# Reading an antibody interface on GraR

The binder covers a mostly helical surface of the response regulator protein GraR from Malaciobacter molluscorum, along with neighboring loops and the edge of a strand. Charged side chains lie among aromatic and aliphatic ones here. All structures and changes in binding described below are computed, not measured.

Target sequence: MLEVNGLFLYLNQNIAEYKENTIELSKKEFQLLYSLLKSADKIVSRETLLEVLWSDVDFVDDNTLSVNMTRVRKRLEDLGISEVIETKRGQGYKIAVRW

Starting antibody Fv: VH: QVQLVQSGAEVKKPGSSVKVSCKASGGSLSNSSVSWVRQAPGQGLEWMGWILVVLGNTNYAQKFQGRVIITADESSNTAYMELNSLKSEDTAVYYCAKRTYYHDEDDGEDTTGLAEIWGQGTMVTVSS VL: DIVLTQTPLSLPVSLGDQASISCRSSQSLLSSDGDNYLHWYLQKPGQSPKLLIYKASNRISGVPDRFSGSGSGTDFTLKISRVEAEDLGVYFCSQFVHKGRMTFGAGTKLELK

Here is the predicted structure of the unmutated complex.
Amino acid sequence: MLEVNGLFLYLNQNIAEYKENTIELSKKEFQLLYSLLKSADKIVSRETLLEVLWSDVDFVDDNTLSVNMTRVRKRLEDLGISEVIETKRGQGYKIAVRW
Amino acid sequence: QVQLVQSGAEVKKPGSSVKVSCKASGGSLSNSSVSWVRQAPGQGLEWMGWILVVLGNTNYAQKFQGRVIITADESSNTAYMELNSLKSEDTAVYYCAKRTYYHDEDDGEDTTGLAEIWGQGTMVTVSS
Amino acid sequence: DIVLTQTPLSLPVSLGDQASISCRSSQSLLSSDGDNYLHWYLQKPGQSPKLLIYKASNRISGVPDRFSGSGSGTDFTLKISRVEAEDLGVYFCSQFVHKGRMTFGAGTKLELK
């Protein structure tokens, strides 16, 4: 279980919880969000996030990193958390803790 | 100043198992991936598998599937490789390698790159 | 699995020569992000391998500019413009994270004539 400012991620369940709301994420949505939150307020490189998408030989996601990140943003919006994932062009992504 | 220090050399009998450790100092394993690569005497490099430490996700080379187990313990900052059902052809030096992609925004200059650090290697000898 | 074929397997040189090493991949290493996930390593005698070039052409910090990588898709080349004694050893190409598995070429031994 990872917790950042009241946002809870339950590893192995692919569940995120905020203010009594819970959602189930896809495996790759969860893993991307988890990786960003472990490095909250710091840039996570594009290559590191691609490794997340390409890990686990039973799942290979053909969608681009940007498509997957749009999905992660939507899942956070479903929890009431908006506009916290910043695209850092040529570098990667950052989740800013402002919820 | 990240360093990877591996456990010492081992002599093993056929059919046994070996577990090699790879401890990081001067930096955390949590933000990196760790590969295990072996090299038999006079031979090339052979990738065995990989762990993405933050998630615990692993990929193994097909040759080692079912015989190799790669794990990491974030609290001790150590990765492990266990190879089971040892044979004489498993005699090799076993390396761990830590890979970190970085972005450095110092002083108005954007710098991106890859840092990759290798352990010193662990000789595993399998003989009867 | 992706197979990487290096040529030559042995490359005898004199100091100051230009050296060129080829790596051919059984499948394209060009990913949808536009990068080629092909890397080059040097292993000097008695040492751990050391990464020189990542993603076909990007030198690791501290690697001299006499090393250059090029190529795209399936065909890649490492060039050393003027070989020095510290460059002797075995060069490996590798691919990593493409399809979630890493592979190495068989190696090219750069050695004095």

Binder residues are labeled heavy or light and numbered sequentially along each chain, not by an antibody scheme. Each trial is made from, and compared with, the best design so far, called the template.

## 1. Light G100E

The light G100E variant is predicted to engage the target less strongly than the template does. The CDR-L3 glycine only grazes target W54, yet with glutamate the complex cannot be modelled reliably. The loop may need glycine's flexibility or lack room for a charged side chain. The template stays.

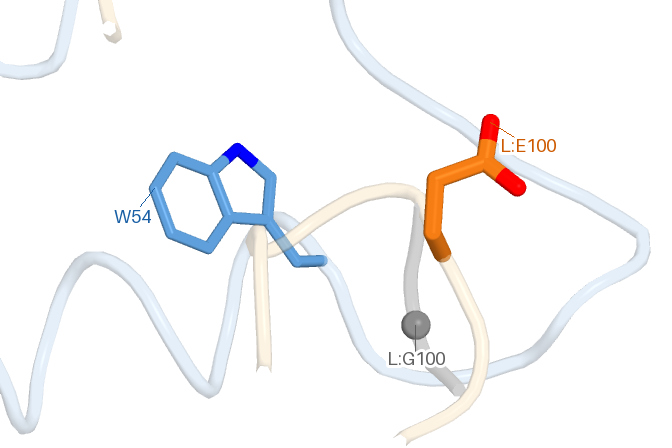
Light G100E near target W54, laid onto the earlier pose, with the old side chain gray, the new one orange and target residues blue. In every panel, a dashed line is a polar contact in that particular model; the description keeps to bonds found in a majority of the models.

## 2. Light F96A

With light F96A, predicted affinity falls. This CDR-L3 phenylalanine hardly reaches target E51, and alanine makes no lasting contact. Hydrogen bonds appear from heavy N31 to target S39 and from heavy H103 to the backbone of target Q91, so the contacts do not explain the loss. The replacement is dropped.

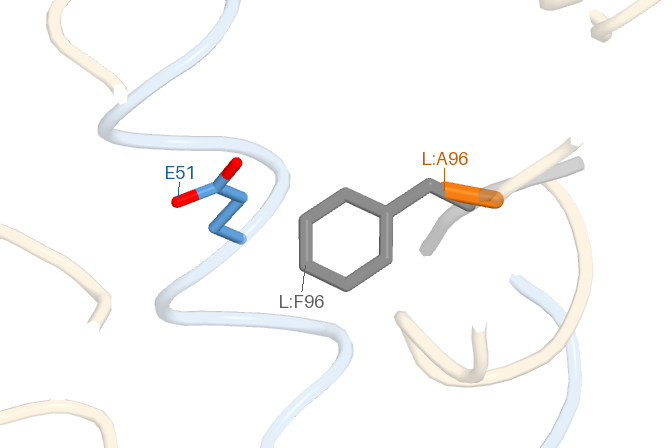
Light F96A with target E51.

## 3. Heavy H103F

Heavy H103F, in CDR-H3, leaves predicted binding about as it is. Histidine rests against target I43 and Q91 and hydrogen-bonds to the latter. Phenylalanine keeps the packing and adds target S45 but cannot make that bond, and heavy D110 also loses its bond to Q91. Gains and losses may cancel. The template is unchanged.

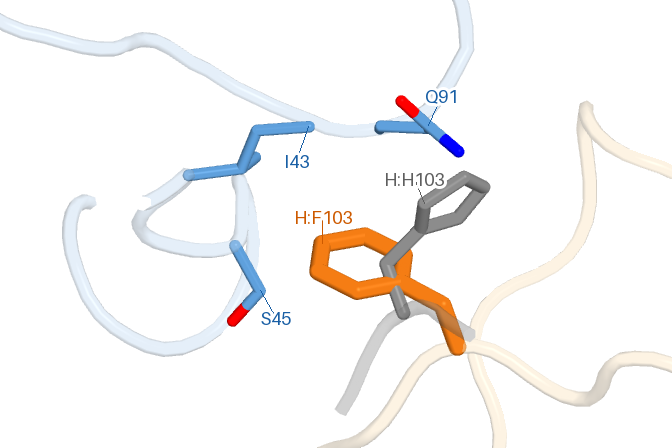
Heavy H103F with target I43, S45 and Q91.

## 4. Heavy L52Y

The heavy L52Y variant binds less strongly than the template in the prediction. The CDR-H2 leucine lies against target V52, and tyrosine reaches target T48 as well. Polar contacts form elsewhere, including a salt bridge from heavy R99 to target E51. These gains leave the decline unexplained, though the larger ring may fit awkwardly. Leucine stays.

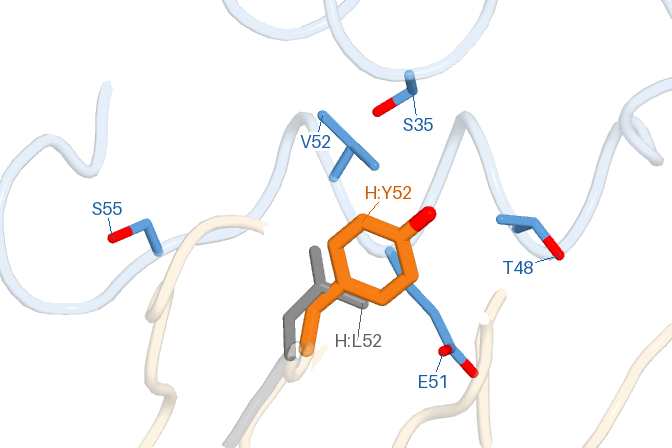
Heavy L52Y with target T48, V52 and their neighbors.

## 5. Heavy N59R

With heavy N59R, computed affinity drops. The CDR-H2 asparagine packs against target V57 and hydrogen-bonds to its backbone. Arginine keeps the bond and trades the packing for a salt bridge to target D58. An exposed ion pair may not repay the cost of ordering so long a side chain. Asparagine is retained.

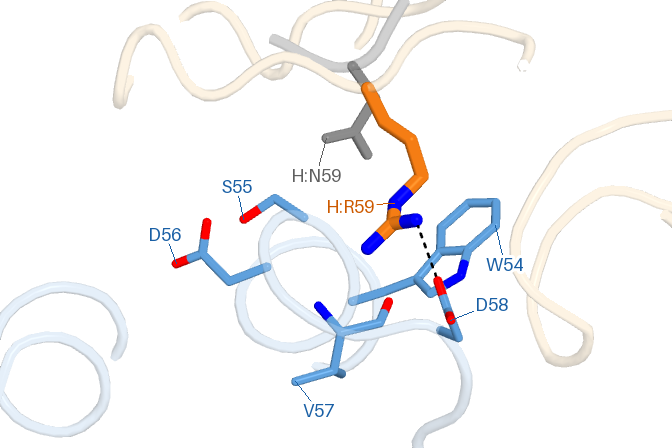
Heavy N59R beside the target loop from W54 to D58.

## 6. Heavy Y101K

Heavy Y101K, in CDR-H3, greatly weakens predicted binding. Tyrosine lies against target E47 and E51, which might seem ideal partners for lysine, but the variant has no dependable binding arrangement. The ring's broad packing surface probably matters more here than opposite charge. The template stands.

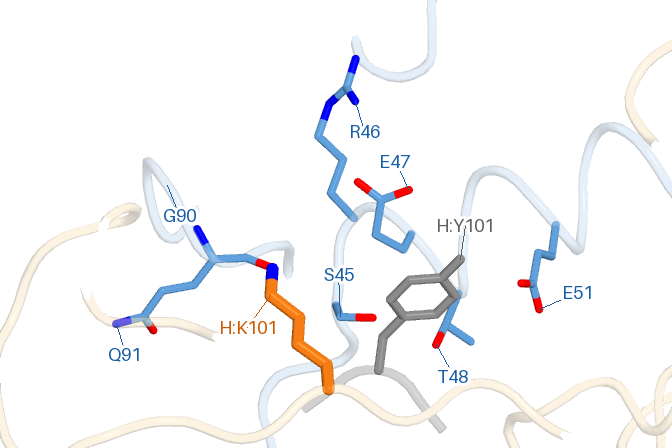
Heavy Y101K with target E47, E51 and surrounding residues.

## 7. Heavy R99L+Y101F+E105A and light F96L

The variant carrying heavy R99L+Y101F+E105A and light F96L is predicted to engage the target far less strongly. Heavy Y101 packs against target E47 and E51, while the other original residues only brush the target: heavy R99 and light F96 at E51, heavy E105 at I43 and Q91. Afterward, the binder cannot be placed with confidence. Stripping polar groups from CDR-H3 may disturb it, but no single replacement can be blamed. None is kept.

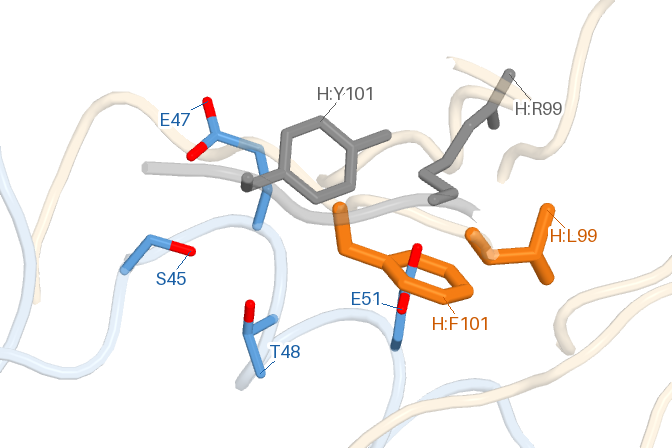
Heavy Y101F and R99L laid onto the earlier pose, with target S45, E47, T48 and E51.

## 8. Heavy H103V

With heavy H103V, predicted affinity rises. Valine gives up histidine's hydrogen bond to target Q91 and packs against target I43, S45 and Q91. Heavy D110 loses its bond to Q91, while heavy T112 settles against that residue and light D33 against target L50. Phenylalanine touches the same residues as valine without benefit, which suggests that a compact side chain lets the loop sit better. This becomes the template.

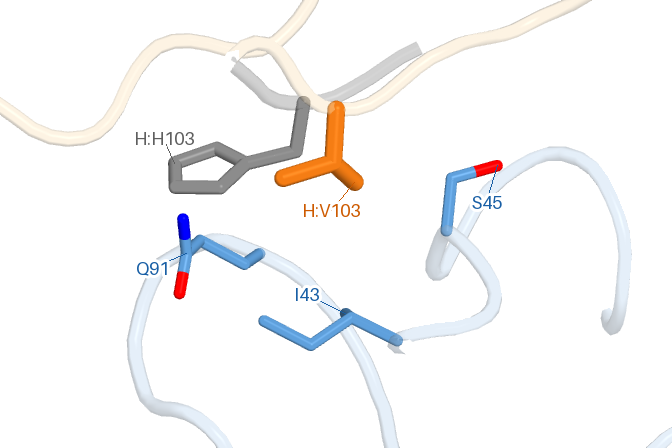
Heavy H103V with target I43, S45 and Q91.

## 9. Heavy L55F

Heavy L55F, in CDR-H2, strengthens predicted binding. Leucine contacts target Q31, Y34 and V52, whereas phenylalanine exchanges V52 for L11. The broader ring plausibly covers this largely nonpolar patch better. Elsewhere, heavy S33 bonds to target E51 and light F96 meets target W54, while heavy V54 leaves target K38. The replacement is carried forward.

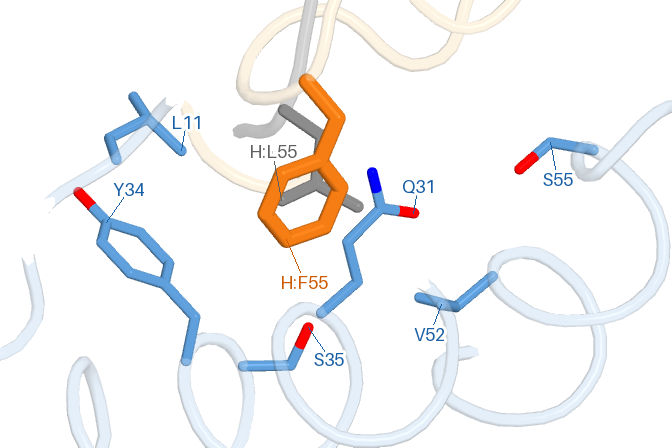
Heavy L55F with target L11, Q31, Y34 and nearby residues.

## 10. Heavy N31D

The heavy N31D variant is expected to bind about as strongly as the template. The CDR-H1 asparagine skims target K38, and aspartate finds no steady partner despite its complementary charge. The position seems too peripheral to matter much, and the template stays.

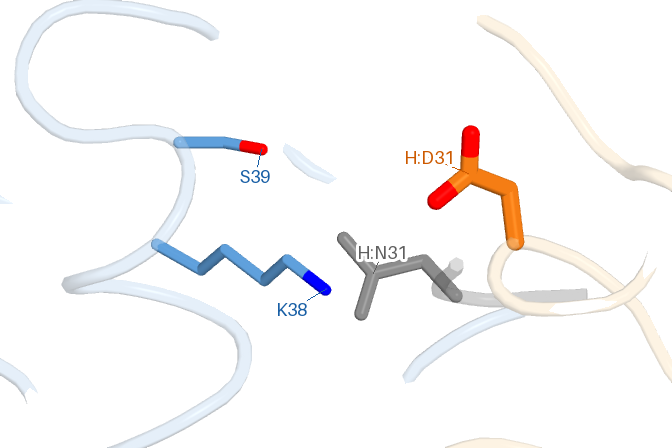
Heavy N31D with target K38 and S39.

## 11. Heavy Y101K+E105F+T112K and light S31R

With heavy Y101K+E105F+T112K and light S31R, predicted affinity falls steeply. In the template, heavy Y101 packs against target E47 and E51 and makes a backbone hydrogen bond with T48. Heavy E105 touches target I43 and bonds to its backbone, heavy T112 meets target Q91, and light S31 has no stable contact. The variant yields no trustworthy complex. Heavy Y101K alone is very damaging in trial 6 and could suffice here, leaving the others unjudged. All are discarded.

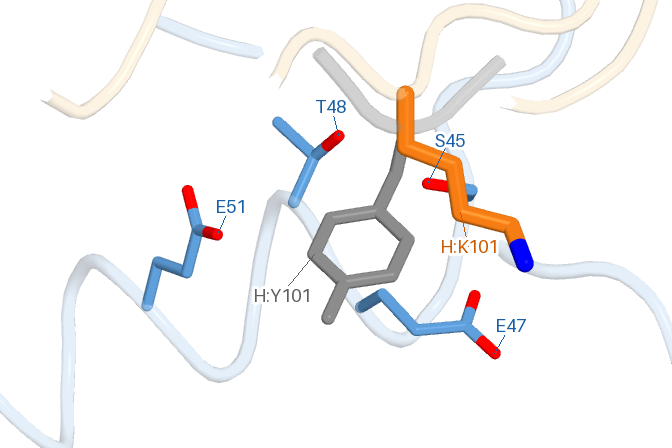
Heavy Y101K with target S45, E47, T48 and E51.

## 12. Heavy F55E

Heavy F55E, back in CDR-H2, sharply weakens predicted binding. The ring covers target L11, Q31 and Y34, but with glutamate no convincing placement emerges. Burying a carboxylate on this patch would cost hydration without supplying a countercharge, consistent with both leucine and phenylalanine faring better. Phenylalanine stays.

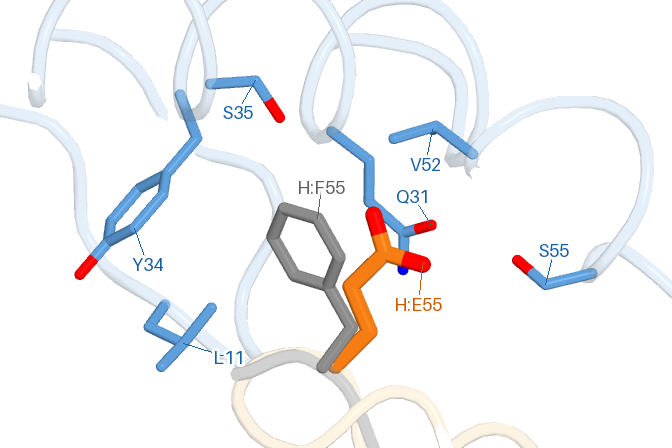
Heavy F55E laid onto the earlier pose, with target L11, Q31, Y34 and their neighbors.

## 13. Heavy D110T

The heavy D110T variant is modelled as binding about as well as the template. In the current template, this CDR-H3 aspartate again hydrogen-bonds to target Q91 and also packs against it. Threonine keeps only the packing, and light F96 loses touch with target W54. The bond appears dispensable, but the replacement is not adopted.

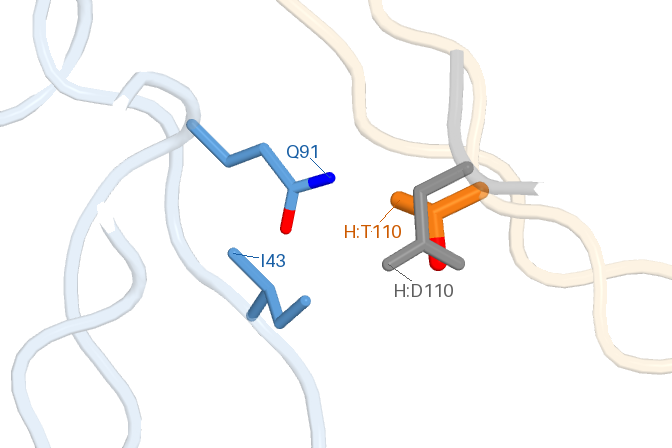
Heavy D110T with target I43 and Q91.

## 14. Heavy G113K and light F96D+H98Q+K99P

With heavy G113K and light F96D+H98Q+K99P, computed affinity rises. In CDR-L3, light Q98 packs against target W54, where histidine has no steady contact. Light P99 lies against target E51 and W54, where lysine only grazes W54 and F59. Light D96 gives up phenylalanine's contact with W54, and heavy 113 has no steady target contact in either form.

Elsewhere, heavy Y101 and E109 gain backbone hydrogen bonds with target S45 and Q91, respectively, while heavy S33 and Y101 lose contacts with target E51. A reshaped CDR-L3 may fit the tryptophan better, but credit belongs to the group, which enters the template.

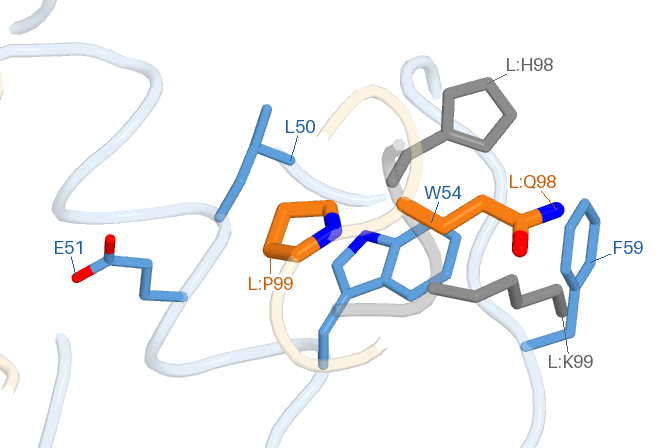
Light K99P and H98Q with target L50, E51, W54 and F59, with the old binder laid onto the new pose.

## 15. Heavy S30E

Heavy S30E, in CDR-H1, leaves predicted binding essentially unchanged. Serine scarcely meets target K38, whereas glutamate packs against it and forms a salt bridge. At the rim, competition from water probably offsets that gain. The template is retained.

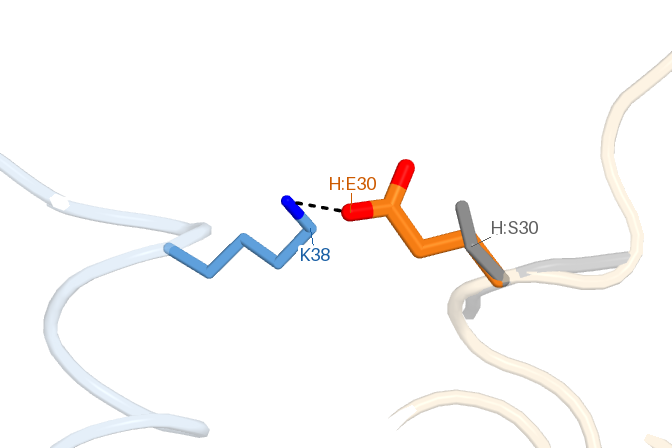
Heavy S30E with target K38.

## What this target wants from a binder

The best design comes from trial 14 and carries heavy L55F+H103V+G113K and light F96D+H98Q+K99P. It is predicted to bind far better than the start, with a confidently modelled interface.

Final sequence: VH: QVQLVQSGAEVKKPGSSVKVSCKASGGSLSNSSVSWVRQAPGQGLEWMGWILVVFGNTNYAQKFQGRVIITADESSNTAYMELNSLKSEDTAVYYCAKRTYYVDEDDGEDTTKLAEIWGQGTMVTVSS VL: DIVLTQTPLSLPVSLGDQASISCRSSQSLLSSDGDNYLHWYLQKPGQSPKLLIYKASNRISGVPDRFSGSGSGTDFTLKISRVEAEDLGVYFCSQDVQPGRMTFGAGTKLELK

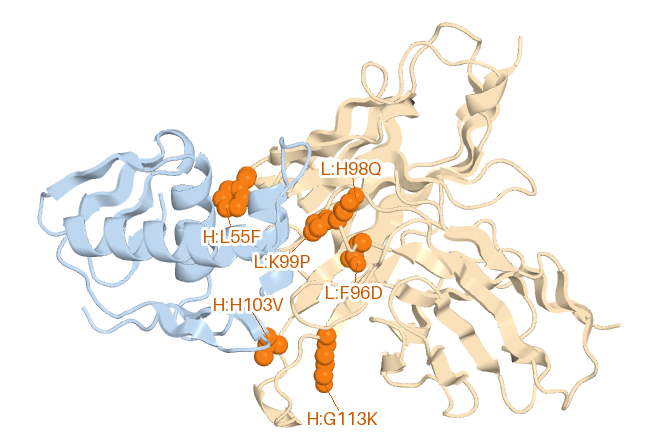
The final complex, with the target pale blue, the binder pale orange and side chains that differ from the start as orange spheres.

The predictions favor well-fitted packing: an aromatic ring at heavy 55 over target L11, Q31 and Y34, a compact nonpolar residue at heavy 103 against target I43, S45 and Q91, and tyrosine at heavy 101 beside target E47. They also favor keeping heavy L52, heavy N59 and light G100. Light Q98 and P99 cover target W54, though they are supported only as part of a group. Salt bridges from light D33 to target R46 and light K55 to target E47 persist, but their value is untested.

Above all, the predictions argue against glutamate at heavy 55 and lysine at heavy 101. Extra bulk at heavy 52 also fares poorly, and adding charges aimed at target K38 or D58 brings no predicted gain.